This site on the acyl carrier protein from Holdemania posed a mixed chemical problem. Hydrophobic side chains on its helices lay close to glutamates, arginines and small polar residues, so a binder had to cover the greasy surface while leaving the polar groups either a partner or access to water.

Target sequence: MIEKILAIITEVTGQPQLTLQTDLVRDLQLNSFDVVNIIIAFENEFGIEIETREIRHIQKIKDIADYLEKLGLHD

Starting design, an 86-residue minibinder: SNVLEELGKELKKLSNKDLIEILKEAVSYANEAGEGSPELEEVVREAEEEGFSPNLIEIYIISIVARMKDPEKLYNYLKKIIKKLQ

Folding the sequences together gives this model.
Amino acid sequence: MIEKILAIITEVTGQPQLTLQTDLVRDLQLNSFDVVNIIIAFENEFGIEIETREIRHIQKIKDIADYLEKLGLHD
Amino acid sequence: SNVLEELGKELKKLSNKDLIEILKEAVSYANEAGEGSPELEEVVREAEEEGFSPNLIEIYIISIVARMKDPEKLYNYLKKIIKKLQ
Repeated sequence: MIEKILAIITEVTGQPQLTLQTDLVRDLQLNSFDVVNIIIAFENEFGIEIETREIRHIQKIKDIADYLEKLGLHD
Repeated sequence: SNVLEELGKELKKLSNKDLIEILKEAVSYANEAGEGSPELEEVVREAEEEGFSPNLIEIYIISIVARMKDPEKLYNYLKKIIKKLQ
């Protein structure tokens, strides 16, 4: 699960050396389009729909892992 | 070429007040098109009341456009409003 999450973000952003503590905006300096691309990539990969309102809780890569675990998708 | 990428560039030029206006227009458009949801109205209310960062408001706007059946139509609508604000 975690390796898959990191691989998706590396593919979308082209940025290596990611950890669960990596902040999407602060550490990777992603623009808003990049963040939406990441969210869409996760929706497509896991066959889910992330509510727009939930996006406010996604700041670090760990937050994506926690959200997927909440949905029961963590392996 | 990519309307979402272009939207992001245009939104970055706006003040927080103008970003909230664009968010409200995007939600209203989605609702009138039958593609909205109750949670989007809550997003608008929270943005006005909680003082969200420009980044978060931009993400919300782009996300709404990306999830429309026809993102280009909403993008073109918002672009006209953005031009008037500038």

All structures and outcomes here were model predictions, not experimental results. A script chose the mutations, and each mutant was built on and compared with the best design so far, called the parent. Target residues are marked as such; all others belong to the binder.

In this model, I59L with R67Y appeared to leave the binder far worse at binding the target. Both sat in helix 4, where I59 had rested on target S32 and V35. R67 had formed a salt bridge with target E43 and hydrogen bonds to target T52 and the backbone of target I50. Tyrosine lacks arginine's charge and multiple donors, a plausible cost, but the mutant could not be placed reliably, so its contacts were unknown.

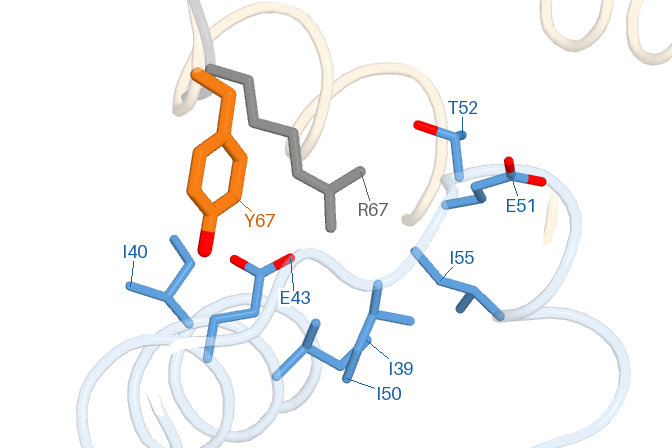
R67Y, laid onto the parent's pose near target E43, I50 and T52, with the old side chain gray, the new one orange and target residues blue. Here and below, any dashes link polar atoms that lie close in one sampled model; the text counts only contacts that most of the models share.

Carrying F52P, Y60H and A66E, the modelled complex appeared much less stable than the parent. Loop residue F52 had lain against target R56, while in helix 4, Y60 had met target T52 and A66 had grazed target V36 and I40. No trustworthy pose emerged. Losing aromatic surface or putting a charge beside hydrophobic residues could each have hurt.

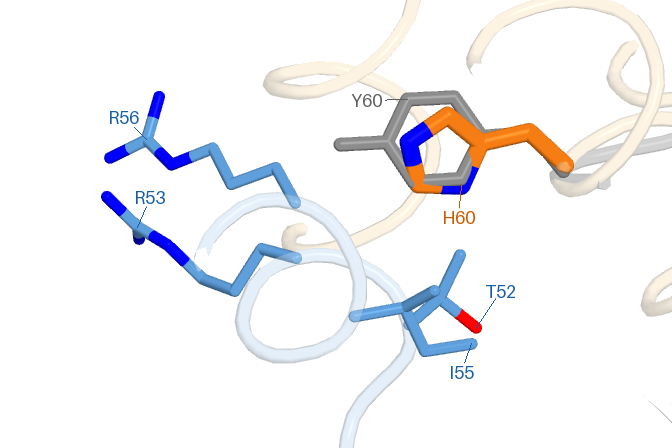
Y60H beside target T52, R53, I55 and R56.

Introduced into the parent, E50P and N55F produced a predicted gain in binding, and both were carried forward. In the loop, proline gave up the salt bridge from E50 to target R56 and found no lasting contact. In helix 4, N55 had offered only a backbone hydrogen bond to target S32, whereas F55 spread across target V25, N31, S32 and V35. Covering those valines probably outweighed the lost contacts, which included some with target R53, although neither mutation was tested alone.

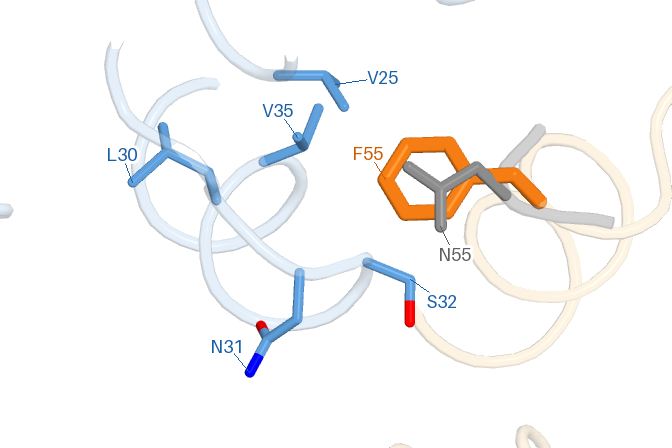
N55F among target V25, L30, N31, S32 and V35.

The computed effect of F52D on binding was neutral, so the parent stayed. F52, by now only brushing target R56, became an aspartate that formed a salt bridge with it, and Y60 gained a hydrogen bond to the same arginine. Surface ion pairs often barely repay the cost of shedding water, which may have been the case here.

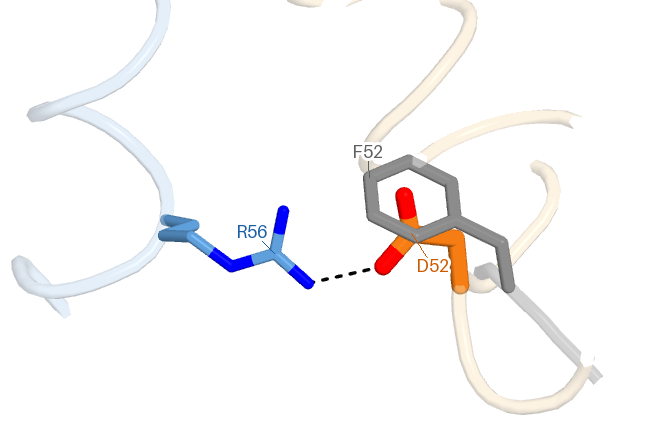
F52D next to target R56.

For E5H, predicted affinity showed no real departure from the parent. Glutamate and histidine at this helix 1 position both leaned on target F33, suggesting that the contact did not depend on a negative charge.

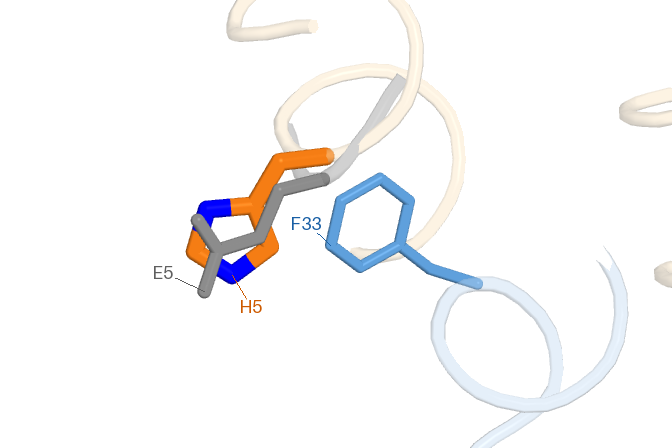
E5H next to target F33.

L4F with E39R appeared, in the model, to leave the binder worse at binding. Position 4 in helix 1 touched target F33 either way. In helix 3, E39 had accepted hydrogen bonds from the backbone of target T52 and R53, despite the like charge of target E51 nearby. Arginine paired with that glutamate, but lost the backbone bonds and approached the positive target R53. Those bonds may have been worth more than the new salt bridge, though L4F could have shared the blame.

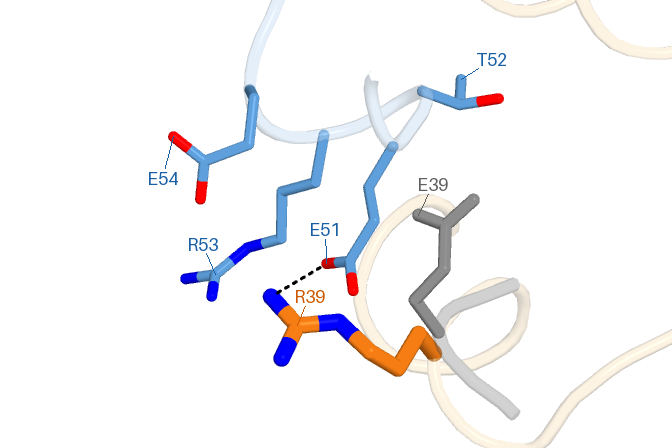
E39R alongside target E51, T52, R53 and E54.

With I59L alone, the predicted complex appeared about as stable as the parent. Leucine kept isoleucine's contacts with target S32, V35 and I55, while losing target V36. This tolerance pointed to R67Y as the likelier cause of the first mutant's large loss, although the parent had changed since then.

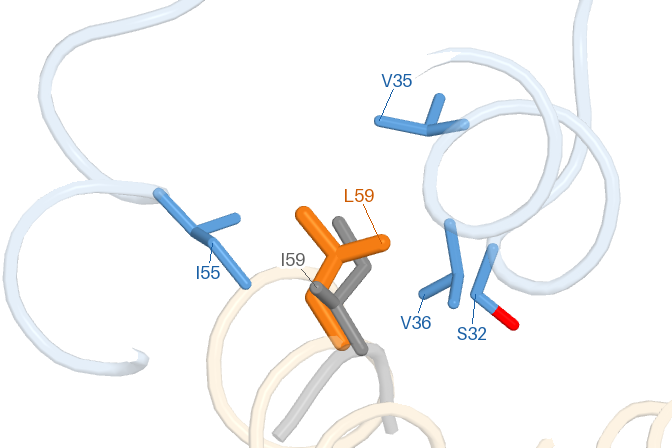
I59L among target S32, V35, V36 and I55.

Placed in the parent, S63L produced a gain in modelled binding and was kept. This helix 4 serine had hydrogen-bonded to target T52, whereas leucine made glancing contact with target V36, I39, T52 and I55. Nearby, R67 picked up target E49, and I59 lost target V36 and I55. Such light contacts hardly explained the gain alone, but leucine plausibly suited the largely nonpolar surroundings, and it also favors a helix more than serine does.

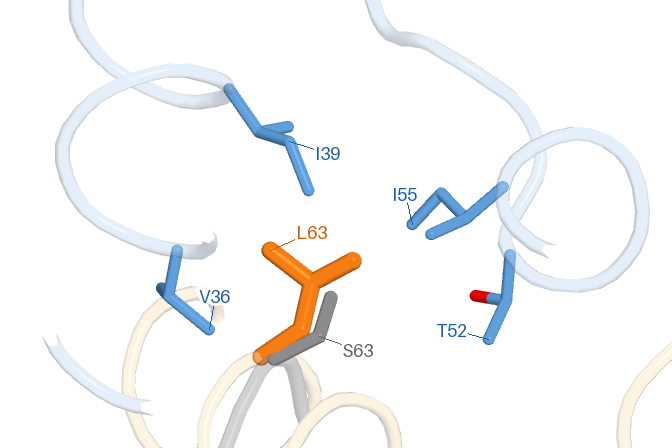
S63L facing target V36, I39, T52 and I55.

The predicted effect of E39D, F55T and I59P together was severely detrimental. D39 retained the bonds to the backbone of target T52 and R53, though not glutamate's other contacts. T55 merely skimmed target S32, abandoning the patch that phenylalanine had covered. P59 kept target S32 and exchanged target V35 for target I55, but put a residue with no backbone NH into helix 4. The missing ring and a strained helix were both reasonable suspects.

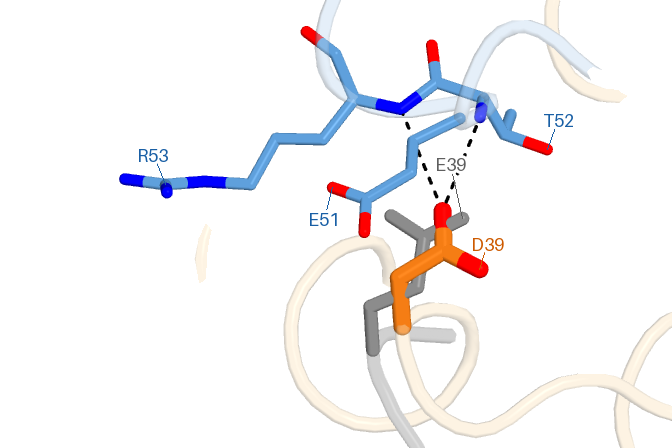
E39D beside target E51, T52 and R53.

With E5R, L56Y and I59A, computed affinity improved over the parent, and all three were carried forward. R5 stayed against target F33. Y56, in helix 4, preserved leucine's contacts with target I55 and R56 and added a hydrogen bond to the backbone of target I58. A59 only grazed the target where isoleucine had sat against target S32 and V35, while the F55 backbone gained a hydrogen bond to target S32. The tyrosine hydroxyl may have helped, or alanine may have let the helix settle; the mutant could not separate these ideas.

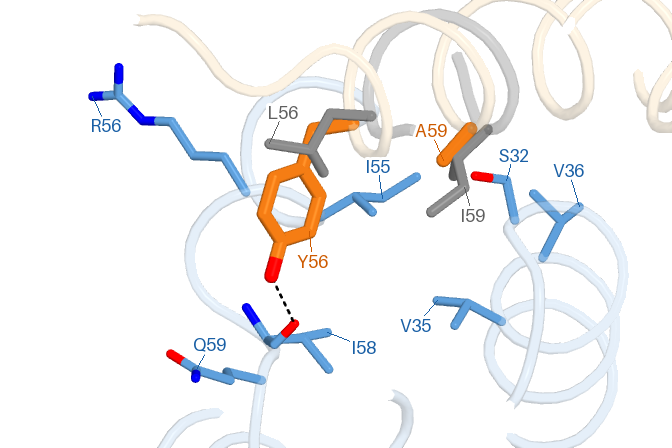
L56Y and I59A with target S32, V35, I55, R56 and I58.

In the model, E46F appeared to leave the binder no better or worse at binding. This helix 3 glutamate had both lain along target R56 and formed a salt bridge with it, and phenylalanine kept only the packing. Either the bridge contributed little or a ring against the arginine made up for it.

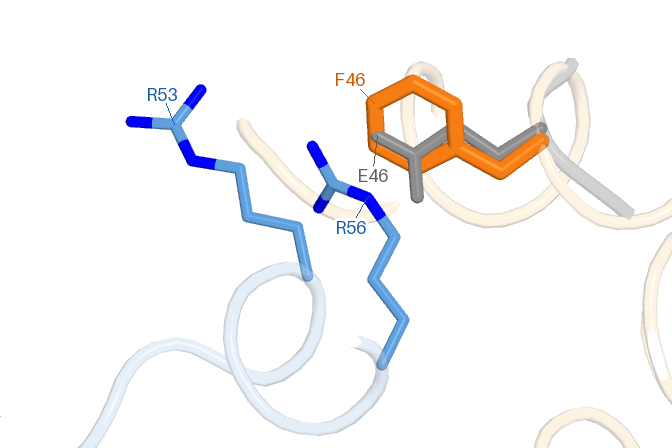
E46F near target R53 and R56.

Carrying E42H and F55Y, the computed complex appeared less stable than the parent. In helix 3, the salt bridge from E42 to target R53 gave way to a faint histidine contact. Y55 kept the contacts of phenylalanine and added hydrogen bonds to the backbone of target L30 and N31. The lost bridge, or the cost of taking a hydroxyl out of water, may have outweighed those new bonds.

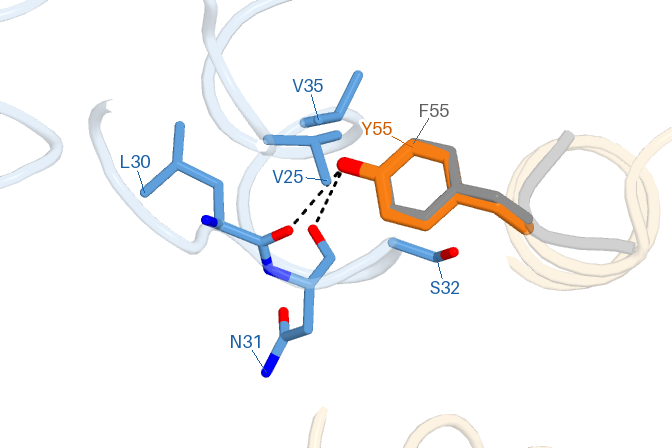
F55Y among target V25, L30, N31, S32 and V35.

Introduced together, E42A and L63V produced no net change in predicted binding. A42 still touched target R53, without the salt bridge. L63 had by now settled against target V36, T52 and I55, and valine held on to the two hydrophobic partners. The bridge thus looked dispensable, shifting suspicion for the previous loss toward F55Y.

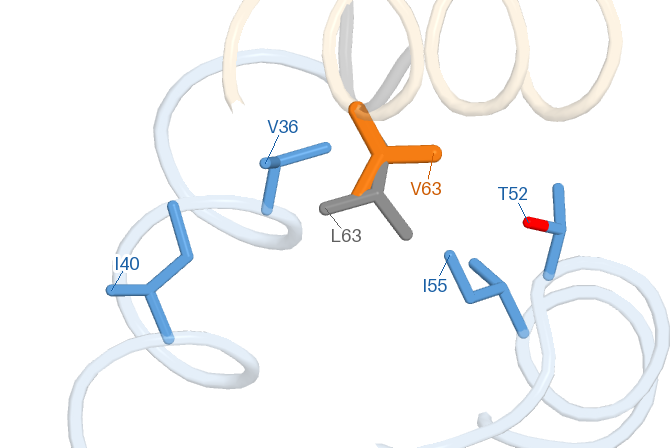
L63V facing target V36, I40, T52 and I55.

The modelled effect of E39D with F52L was neutral. Aspartate lost some of glutamate's contacts but still reached the backbone of target T52 and R53, and leucine replaced phenylalanine against target R56. Either acid apparently served at position 39, making F55T and I59P the likelier culprits in the earlier mutant containing E39D.

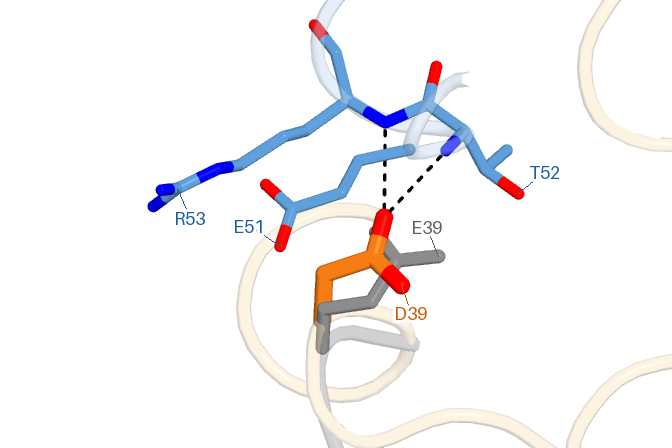
E39D with target E51, T52 and R53.

For R5Q, F52H and I62V, predicted affinity declined steeply from the parent. Q5 remained on target F33, but H52 scarcely reached target R56. I62, in helix 4, had spanned target S32, F33 and V36, and the shorter valine kept only the last. The backbone bond from F55 to target S32 also vanished. Since positions 5 and 52 had tolerated other changes, I62V was a reasonable but unproven suspect.

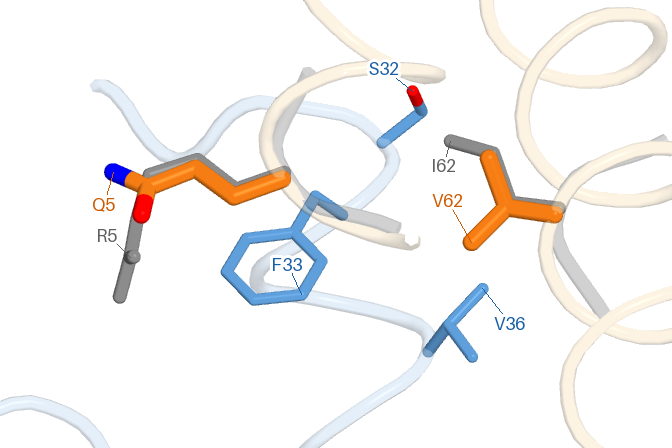
I62V and R5Q around target S32, F33 and V36.

In this model, L4F with F55Y appeared to leave the binder much worse at binding. F4 met target F33 as leucine had, and Y55 again added bonds to the backbone of target L30 and N31 while keeping the old contacts. The contacts did not explain the drop. Each mutation had appeared in another losing mutant, but neither was ever tried alone.

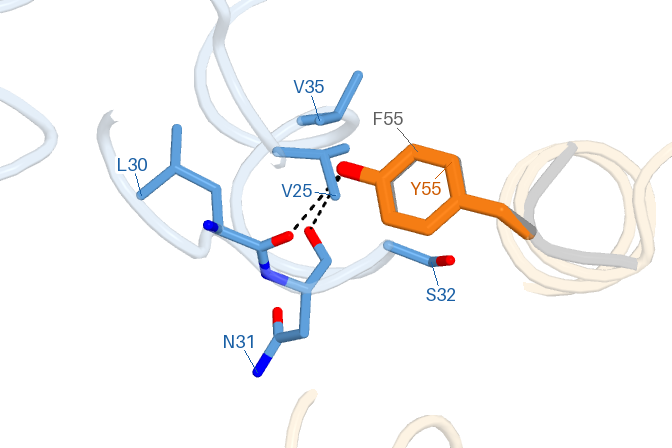
F55Y beside target V25, L30, N31, S32 and V35.

With F52Y, F55L and Y56H, the predicted complex appeared far less stable than the parent. Y52 made only marginal contact with target R56, where phenylalanine had rested. L55 kept target V25 and N31 but lost target S32 and V35. H56 stayed on target I55 and R56 without tyrosine's bond to the backbone of target I58. Smaller side chains at the start of helix 4 probably could not span the same surface.

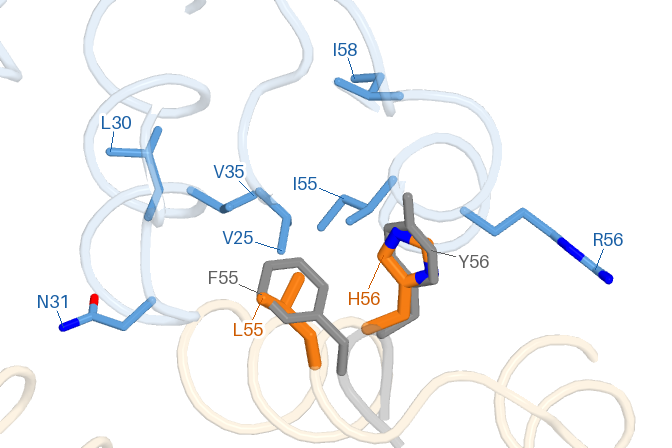
F55L and Y56H with target V25, N31, V35, I55, R56 and I58.

The best design overall was therefore the parent carrying E5R, E50P, N55F, L56Y, I59A and S63L. It was predicted to bind far better than the starting design, and its interface was modelled with confidence.

Final sequence: SNVLRELGKELKKLSNKDLIEILKEAVSYANEAGEGSPELEEVVREAEEPGFSPFYIEAYIILIVARMKDPEKLYNYLKKIIKKLQ

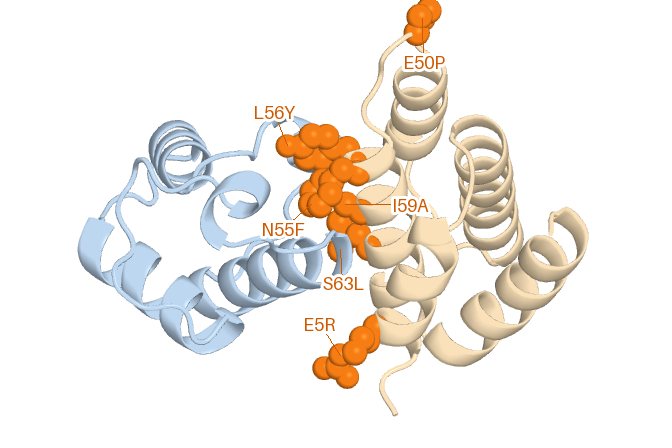
The whole final complex, with the target pale blue, the binder pale orange and the side chains that differ from the start as orange spheres.

Taken together, the predictions favored a hydrophobic face on helix 4: phenylalanine at 55 over target V25 and V35, isoleucine at 62 against target F33 and V36, and leucine or valine at 63 against target V36 and I55. Position 59 did not seem to need bulk. Around that face, they favored polar groups reaching the target's backbone: tyrosine at 56 for target I58, either acid at 39 for target T52 and R53, and arginine at 67 for target I50, with its salt bridge to target E43. Positions 5, 42, 46 and 52 each accepted substitutions, and salt bridges to the target's arginines seemed to add little.

The predictions disfavored mutants that replaced F55, even with tyrosine, enlarged L4, shortened I62, reversed the charge at 39 or removed R67. The same went for those with proline at 59, histidine at 56 or 60, or glutamate at 66. All of these came alongside other mutations, so each remained a suspected liability rather than an isolated cause.